The starting design is a 124-residue nanobody that sits against a surface of helices, strands and loops on its target, a response regulatory domain-containing protein from Betaproteobacteria. All structures here are computed, and each effect reflects how a prediction model rates the interface, with nothing measured.

Target sequence: MLVDDNEADNVFHEIMIRRAGFTGDVLIFDNGVDALDFMRQDQLRLPTCIFLDINMPMLDGFEVAIQAAPLLEGRDTTVLVMLTSSGSPQDRERAAQIPVISGYVTKPLAAALVRDMLAA

Starting nanobody: QVQLVESGGGLVQAGGSLRLSCAASERDDNIQAMGWFRQAPGKEREFVAAINLITGSTDYADSVKGRFTISRDNNKNTISLQMNSLKPEDTAVYYCAASYLFRDLRRRSRYHHWGQGTQVTVSS

Computed backbone of the complex, before any changes:
Amino acid sequence: MLVDDNEADNVFHEIMIRRAGFTGDVLIFDNGVDALDFMRQDQLRLPTCIFLDINMPMLDGFEVAIQAAPLLEGRDTTVLVMLTSSGSPQDRERAAQIPVISGYVTKPLAAALVRDMLAA
Amino acid sequence: QVQLVESGGGLVQAGGSLRLSCAASERDDNIQAMGWFRQAPGKEREFVAAINLITGSTDYADSVKGRFTISRDNNKNTISLQMNSLKPEDTAVYYCAASYLFRDLRRRSRYHHWGQGTQVTVSS
């Protein structure tokens, strides 16, 4: 699942996910409101990795993560990872303090990193 | 490509101490946690300790809590495991591991890179 208002980043990251050998569904949302609405419909029945950008209009990535927390509670097979251009130590530390957030990756999401994550 | 190299293993008498080190072959800013696992003969690899490289927060298996201390070097590429009050049941191959994640670090599946292991033997 990719949540990012940048269409070019979504296209690039989907390509990288496919090049890493992932053959499942890649869900793309260009805003946090639509991503949250999808989560509310209990559509996450499979093991899911959510890549969430910080800088988005209306709801930023941290606001999306905080609102997603009750929707993802008890879903042991779902992992939420920040995927952002921000290398800020403050943003990394903020992410580490939010229990629903399990990781923080700076763009670009390289196929090698996705491959390493899938191999685990 | 990140490679992890453990060092500091060996033979020690019960009640003794050892310090293990784990060095990453190259810097990877996406590695956000590191940990130690161990595997005794005929047993599954078990969690020992983990450190969140962002916050410095640590976690320990109950069997080693109060005896073992995980720490990081200021340059972020090296972690250590100080093992005190060693017991024969601590005898195992100790593996360093690295994760792109910083949650649920007791689970082996959270780790994406593994070292080759270093033998620790505690004699009675």

CDR3 supplies most of the interface. Its F102 lies against target A95, A96 and I101 through G103, while R103 hydrogen bonds to the target backbone where a helix runs out into a loop. Binder L101 rests on target V79 and S102, and binder Y100 and H112 meet the helix carrying target D116. From CDR1, N30 touches target L113 and Q32 reaches the strand at target Y104, while I54 of CDR2 leans on target R92 and A96.

Trial 1 makes N52->S/H113->E in the binder. N52, in CDR2, has no stable contact with the target, and H113, in CDR3, only grazes target D116. The pair is predicted to be strongly deleterious, and the starting design stays. The variant cannot be placed with confidence. A glutamate near D116 could be repelled, though losing N52 might also disturb CDR2.

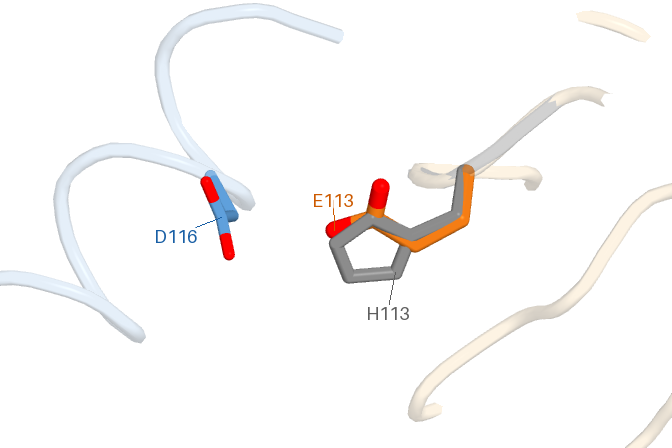
H113->E near target D116, with the variant laid onto the earlier pose and the old side chain in gray, the new in orange and the target in blue. Only one of the repeated predictions is pictured each time, with dashes for its possible hydrogen bonds; the discussion ignores those that don't recur across predictions.

Trial 2 tries F102->M/Y111->I. F102 covers the patch around target A96 and shares a main-chain hydrogen bond with target S102, whereas Y111 scarcely reaches target A120. Predicted affinity is higher, and both mutations are carried forward. M102 keeps the main-chain bond and most of the packing, apart from A95. Binder D29 gains a backbone hydrogen bond to target R92, binder R110 bonds to the backbone of target D76, and binder L101 leaves target V79. Flexible methionine may let the loops settle differently, but this trial cannot divide the credit.

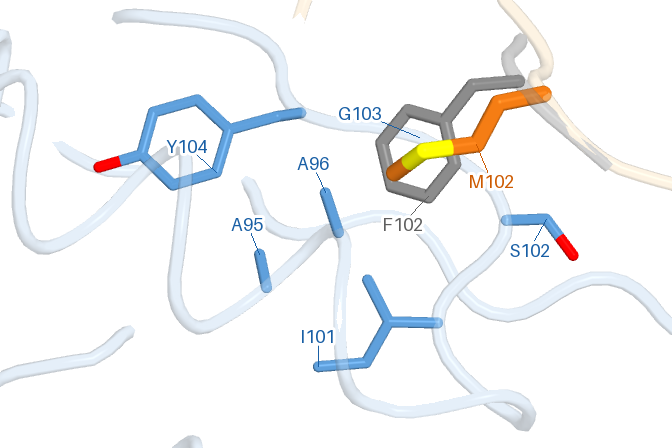
F102->M against target A95, A96 and I101 through Y104.

In trial 3 the mutations are Q32->M/R110->H. Q32 lies against target Y104 and hydrogen bonds to its backbone, and R110 bonds to the backbone of target D76. The result is a predicted gain, making this the best design so far. Both hydrogen bonds disappear: M32 simply rests on Y104, and H110 brushes target V79. Binder Y100 picks up target M117, while binder M102 loses target G103. These contacts do not readily explain the gain.

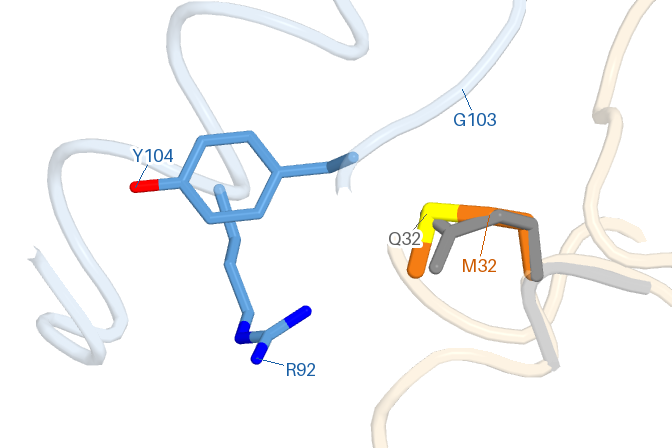
Q32->M beside target R92, G103 and Y104.

Trial 4 introduces D29->E/R103->I. D29 bonds through its backbone to target R92, and R103 hydrogen bonds to the backbone of target A96, I98, P99 and I101. Predicted affinity is much lower, and neither mutation is kept. E29 adds a salt bridge to R92, but I103 retains only packing against target S102. The likely cost is the missing guanidinium group, which suits the exposed carbonyls at a helix end as no hydrocarbon side chain can.

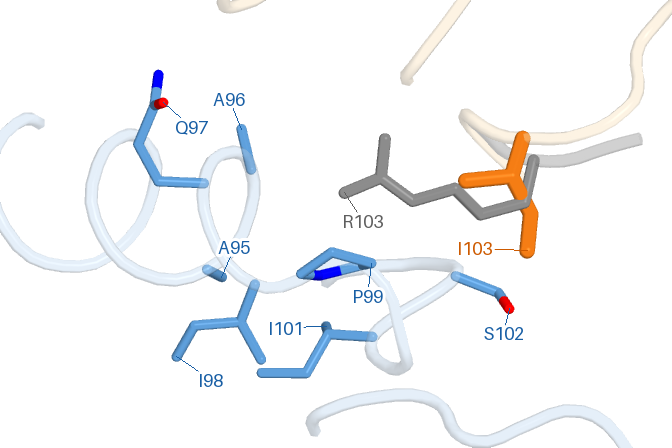
R103->I beside target residues A95 through P99, I101 and S102.

Trial 5 combines N30->D/Y100->A. N30 touches target V105 and L113 and bonds to the backbone of T106; Y100 lies across target L113, D116 and M117 and hydrogen bonds to D116. A large predicted loss follows, so the pair is dropped. There is no reliable pose to inspect. Alanine removes both the ring and its hydroxyl, and aspartate lacks the amide donor of asparagine, so either could be responsible.

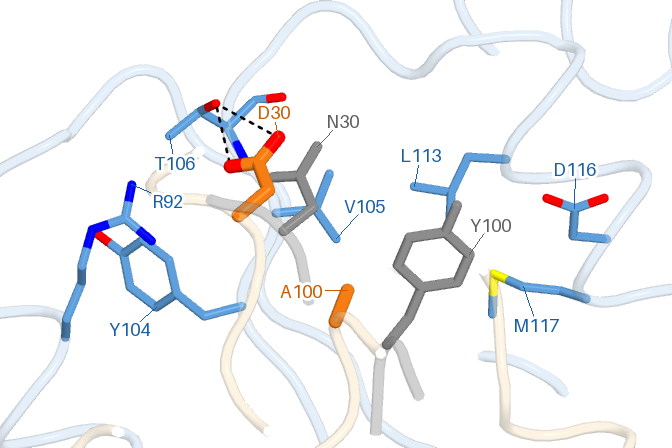
N30->D/Y100->A with target V105, T106, L113, D116 and M117.

Trial 6 makes H113->K alone, at the histidine that skims target D116. This is predicted to be beneficial, and the lysine is carried forward. K113 forms a salt bridge with D116, although binder Y100 slips off target M117. A long, positively charged side chain probably reaches the carboxylate better than histidine does, a reading that also fits the poor showing of the glutamate variant in trial 1.

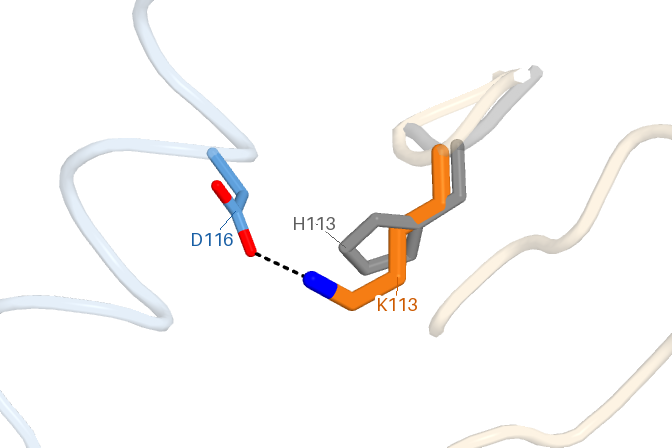
H113->K next to target D116.

Trial 7 tests N30->D/L101->N. N30 now bonds to both the backbone and side chain of target T106 while touching V105 and L113, and binder L101 rests on target S102. The combination is predicted to be highly deleterious and is set aside, with no dependable placement on the target. Aspartate at position 30 has now appeared in two poor variants, which is suggestive, but making L101 polar could be costly in itself.

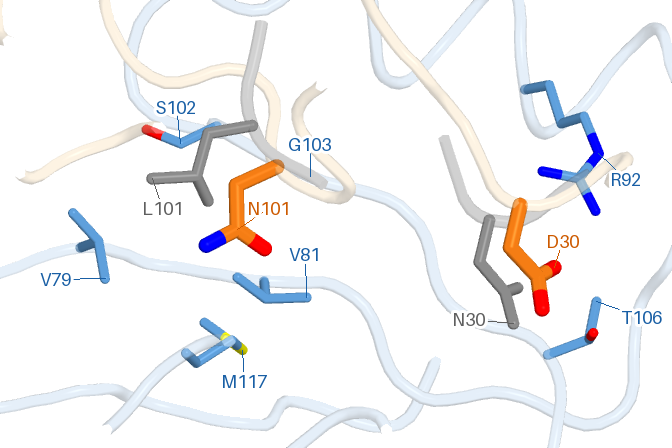
N30->D/L101->N laid onto the earlier pose, near target V79, V81, S102 and T106.

Trial 8 is the reversion M102->F. The methionine contacts target A96, I101 and S102 and holds the main-chain bond to S102. Predicted affinity falls, so M102 stays. The ring regains target A95 and G103, yet binder D29 loses its bond to target R92, and binder R107 loses a salt bridge it has been making with target D76. The bulkier ring seems to buy local packing at the expense of contacts elsewhere, which supports a role for methionine in trial 2.

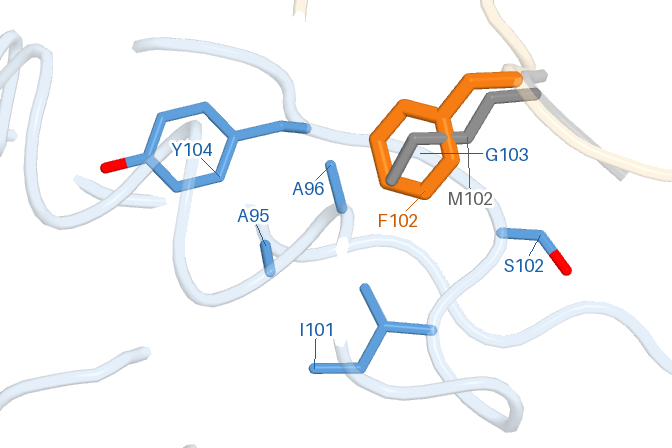
M102->F among target A95, A96, I101, S102 and G103.

Trial 9 brings N30->W/M102->N, replacing the asparagine that bonds to target T106 and the methionine that lies on target A96, I101 and S102. The predicted loss is large, and the best design so far is unchanged. No convincing pose emerges. Tryptophan may be too big for the site by T106, and asparagine may be too short and polar to stand in for methionine.

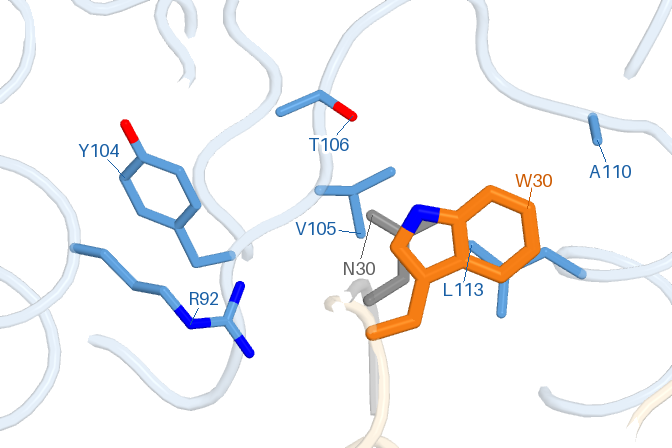
N30->W with target Y104, V105, T106 and L113.

Trial 10 makes M32->N, where the methionine leans on target Y104 without a hydrogen bond. Predicted affinity rises, and this becomes the best design so far. N32 keeps the packing and adds a bond to the Y104 backbone. Binder M102 gains target A95 and G103 while giving up I101, and binder I54 leaves target A96. A short amide appears well matched to the exposed backbone of this strand.

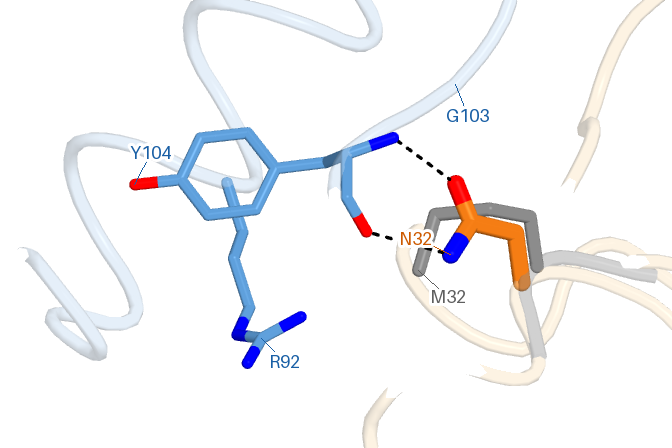
M32->N facing target R92, G103 and Y104.

Trial 11, N32->Q, lengthens by one methylene the amide that touches and bonds to target Y104. The mutation is predicted to be deleterious, and N32 remains. Glutamine makes the same kinds of contact with Y104, but binder I54 shifts from target R92 to A96, and binder M102 loses target A95. Making the same bond with a longer side chain may hold the neighboring loops in a less favorable position.

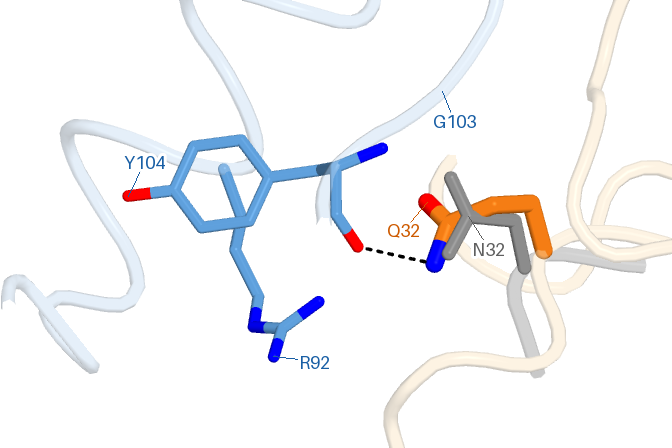
N32->Q alongside target R92, G103 and Y104.

Trial 12 makes L101->M, at a leucine whose only steady partner is target S102. The outcome is a predicted loss, so leucine is retained. M101 reaches target V79 and V81 as well as S102, and binder N32 gains a bond to target R92. Binder I54 regains target A96, while binder M102 trades its packing on target S102 for I101. The contacts offer no clear explanation, and they show that touching more of the target need not improve a design.

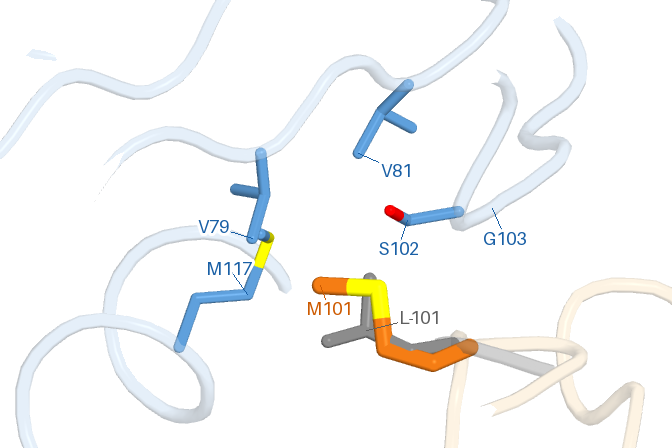
L101->M near target V79, V81, S102, G103 and M117.

Trial 13 pairs R103->L/I111->T. R103 holds its backbone bonds between target A96 and I101, while I111 makes only glancing contact with target A120. Predicted affinity drops sharply, and the variant, which has no trustworthy pose, is discarded. Leucine cannot replace those hydrogen bonds, so the arginine is the likelier source of the loss, though the threonine is not tested separately.

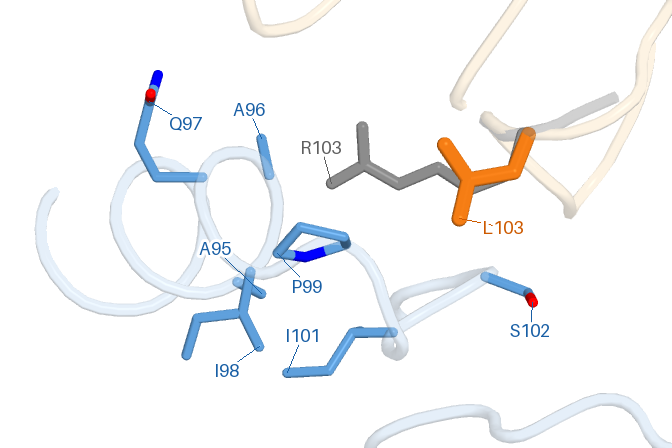
R103->L by target A96, I98, P99, I101 and S102.

In trial 14 the mutations are N32->S/Y100->H. N32 bonds to the backbone of target Y104, and Y100 at this stage spans target L113, D116 and M117, with a hydrogen bond to D116. Together they are predicted to be strongly deleterious and are not kept. S32 hardly reaches Y104. H100 still bonds to D116 but packs only against L113, and binder N30 loses its bond to the side chain of target T106. Both replacements are plausibly too small for their sites.

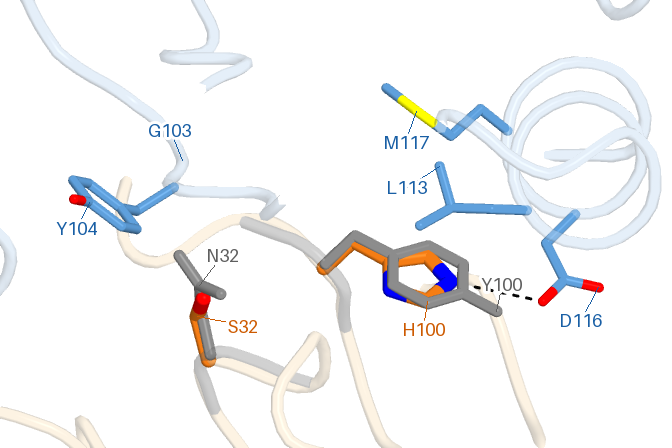
N32->S/Y100->H with target G103, Y104, L113, D116 and M117.

Trial 15 tries N32->F, putting an aromatic ring in place of the amide that meets target Y104. A large predicted loss results, and asparagine stays. The complex is no longer modelled with confidence. The missing hydrogen bond is unlikely to be the whole reason, since methionine is accommodated without it; more probably the rigid ring does not fit against the strand.

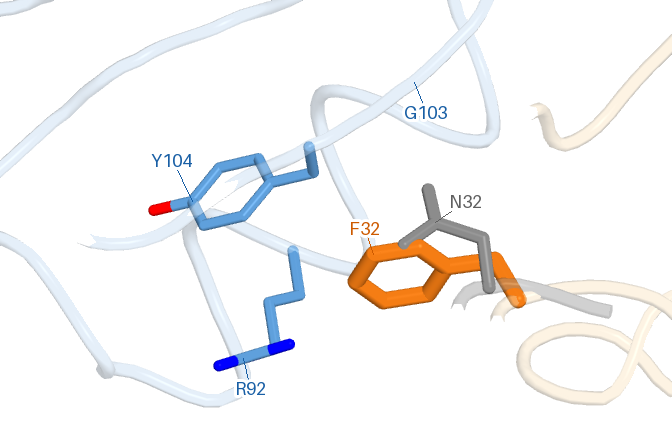
N32->F close to target R92, G103 and Y104.

Trial 16 moves to CDR2 with I54->R, at an isoleucine that lies against target R92. Predicted affinity is far lower, so I54 is kept. Without a reliable pose the cause is uncertain, but the mutation would put a positive charge beside the target's arginine and remove a compact nonpolar contact.

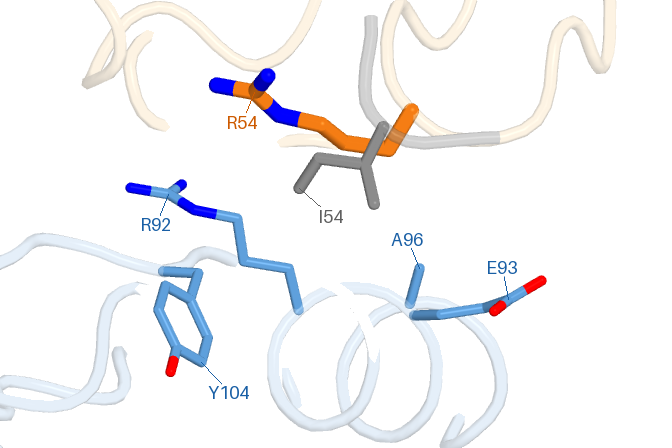
I54->R with target R92, E93, A96 and Y104.

Trial 17 makes R103->Y/R107->L. R103 bonds to the backbone of target A96, I98, P99 and I101, and R107 now bonds to the backbone of target D76. The pair brings a heavy predicted loss and is dropped. Y103 keeps only the bond to A96, and L107 has no lasting contact. Binder I54 regains target A96, and binder M102 swaps target A95 for I101. A lone hydroxyl is probably a poor substitute for the spread of donors on arginine, and the lost D76 bond may add to the cost.

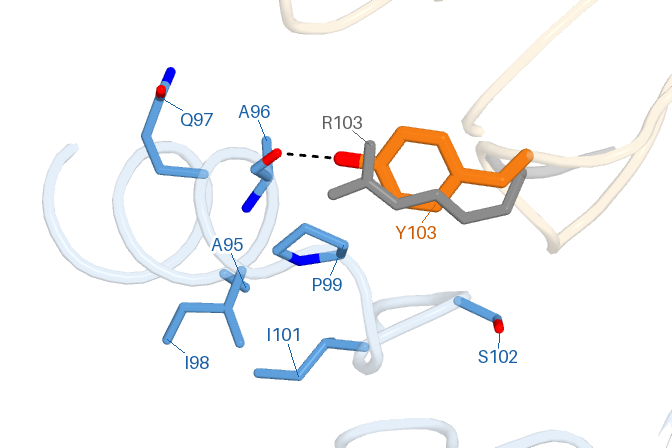
R103->Y against target A95 through P99, I101 and S102.

Trial 18 tests R103->F/K113->R, changing the same backbone-binding arginine along with the lysine that pairs with target D116. This is predicted to be severely deleterious, and neither mutation is adopted. The variant finds no well-defined position on the target. Arginine at 113 preserves the charge, whereas phenylalanine has no side-chain donor, so suspicion falls mainly on position 103.

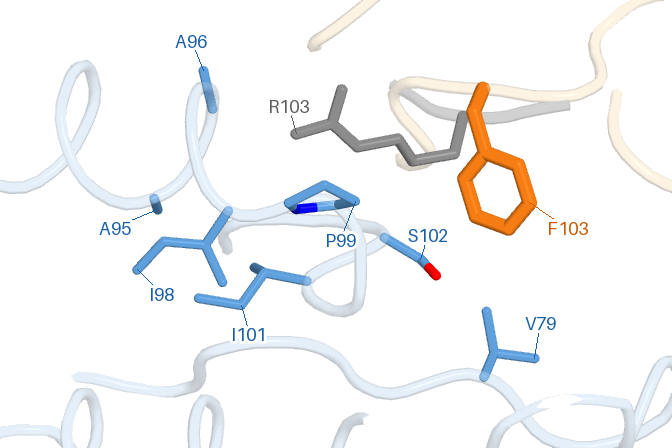
R103->F near target A96, I98, P99, I101 and S102.

The best design overall is the one from trial 10, with a predicted affinity far higher than that of the start and a confidently modelled interface. It differs from the starting nanobody by Q32->N/F102->M/R110->H/Y111->I/H113->K.

Final nanobody: QVQLVESGGGLVQAGGSLRLSCAASERDDNINAMGWFRQAPGKEREFVAAINLITGSTDYADSVKGRFTISRDNNKNTISLQMNSLKPEDTAVYYCAASYLMRDLRRRSHIHKWGQGTQVTVSS

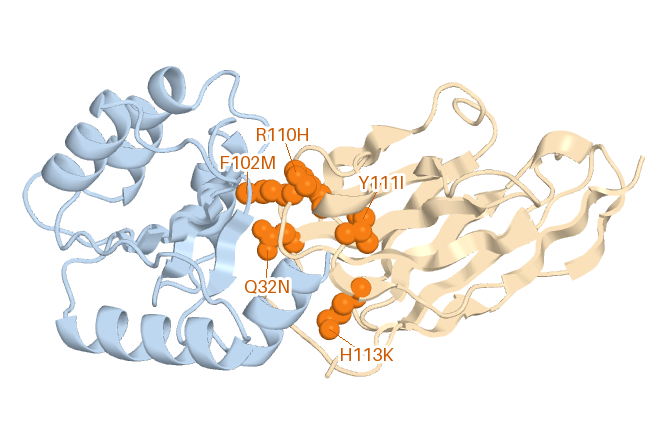
The whole final complex, with the target in pale blue, the binder in pale orange and the side chains that differ from the start as orange spheres.

The predictions favor a binder that satisfies this target's exposed backbone. Arginine at binder position 103 bonds along the helix end and loop from target A96 to I101, and every variant replacing it fares far worse, although each carries a second mutation. At binder position 102, which pairs its main chain with target S102, methionine is preferred to phenylalanine. At binder position 32, asparagine suits the backbone of target Y104 better than glutamine or methionine. Binder N30 appears to play a similar part at target T106, on the evidence of paired mutations only.

Around that core, the predictions favor lysine at binder position 113 opposite target D116, leucine over methionine at 101, and isoleucine over arginine at 54. They also support keeping binder Y100 across target L113, D116 and M117, though it is never changed alone. Binder H110 and I111 lie at the margin, with no benefit shown individually. The changes to avoid are a bulky ring at position 32 and a positive charge facing target R92, and probably also an acid facing target D116, an acid or large ring at 30, a smaller residue at 100, and short polar side chains at 101 and 102.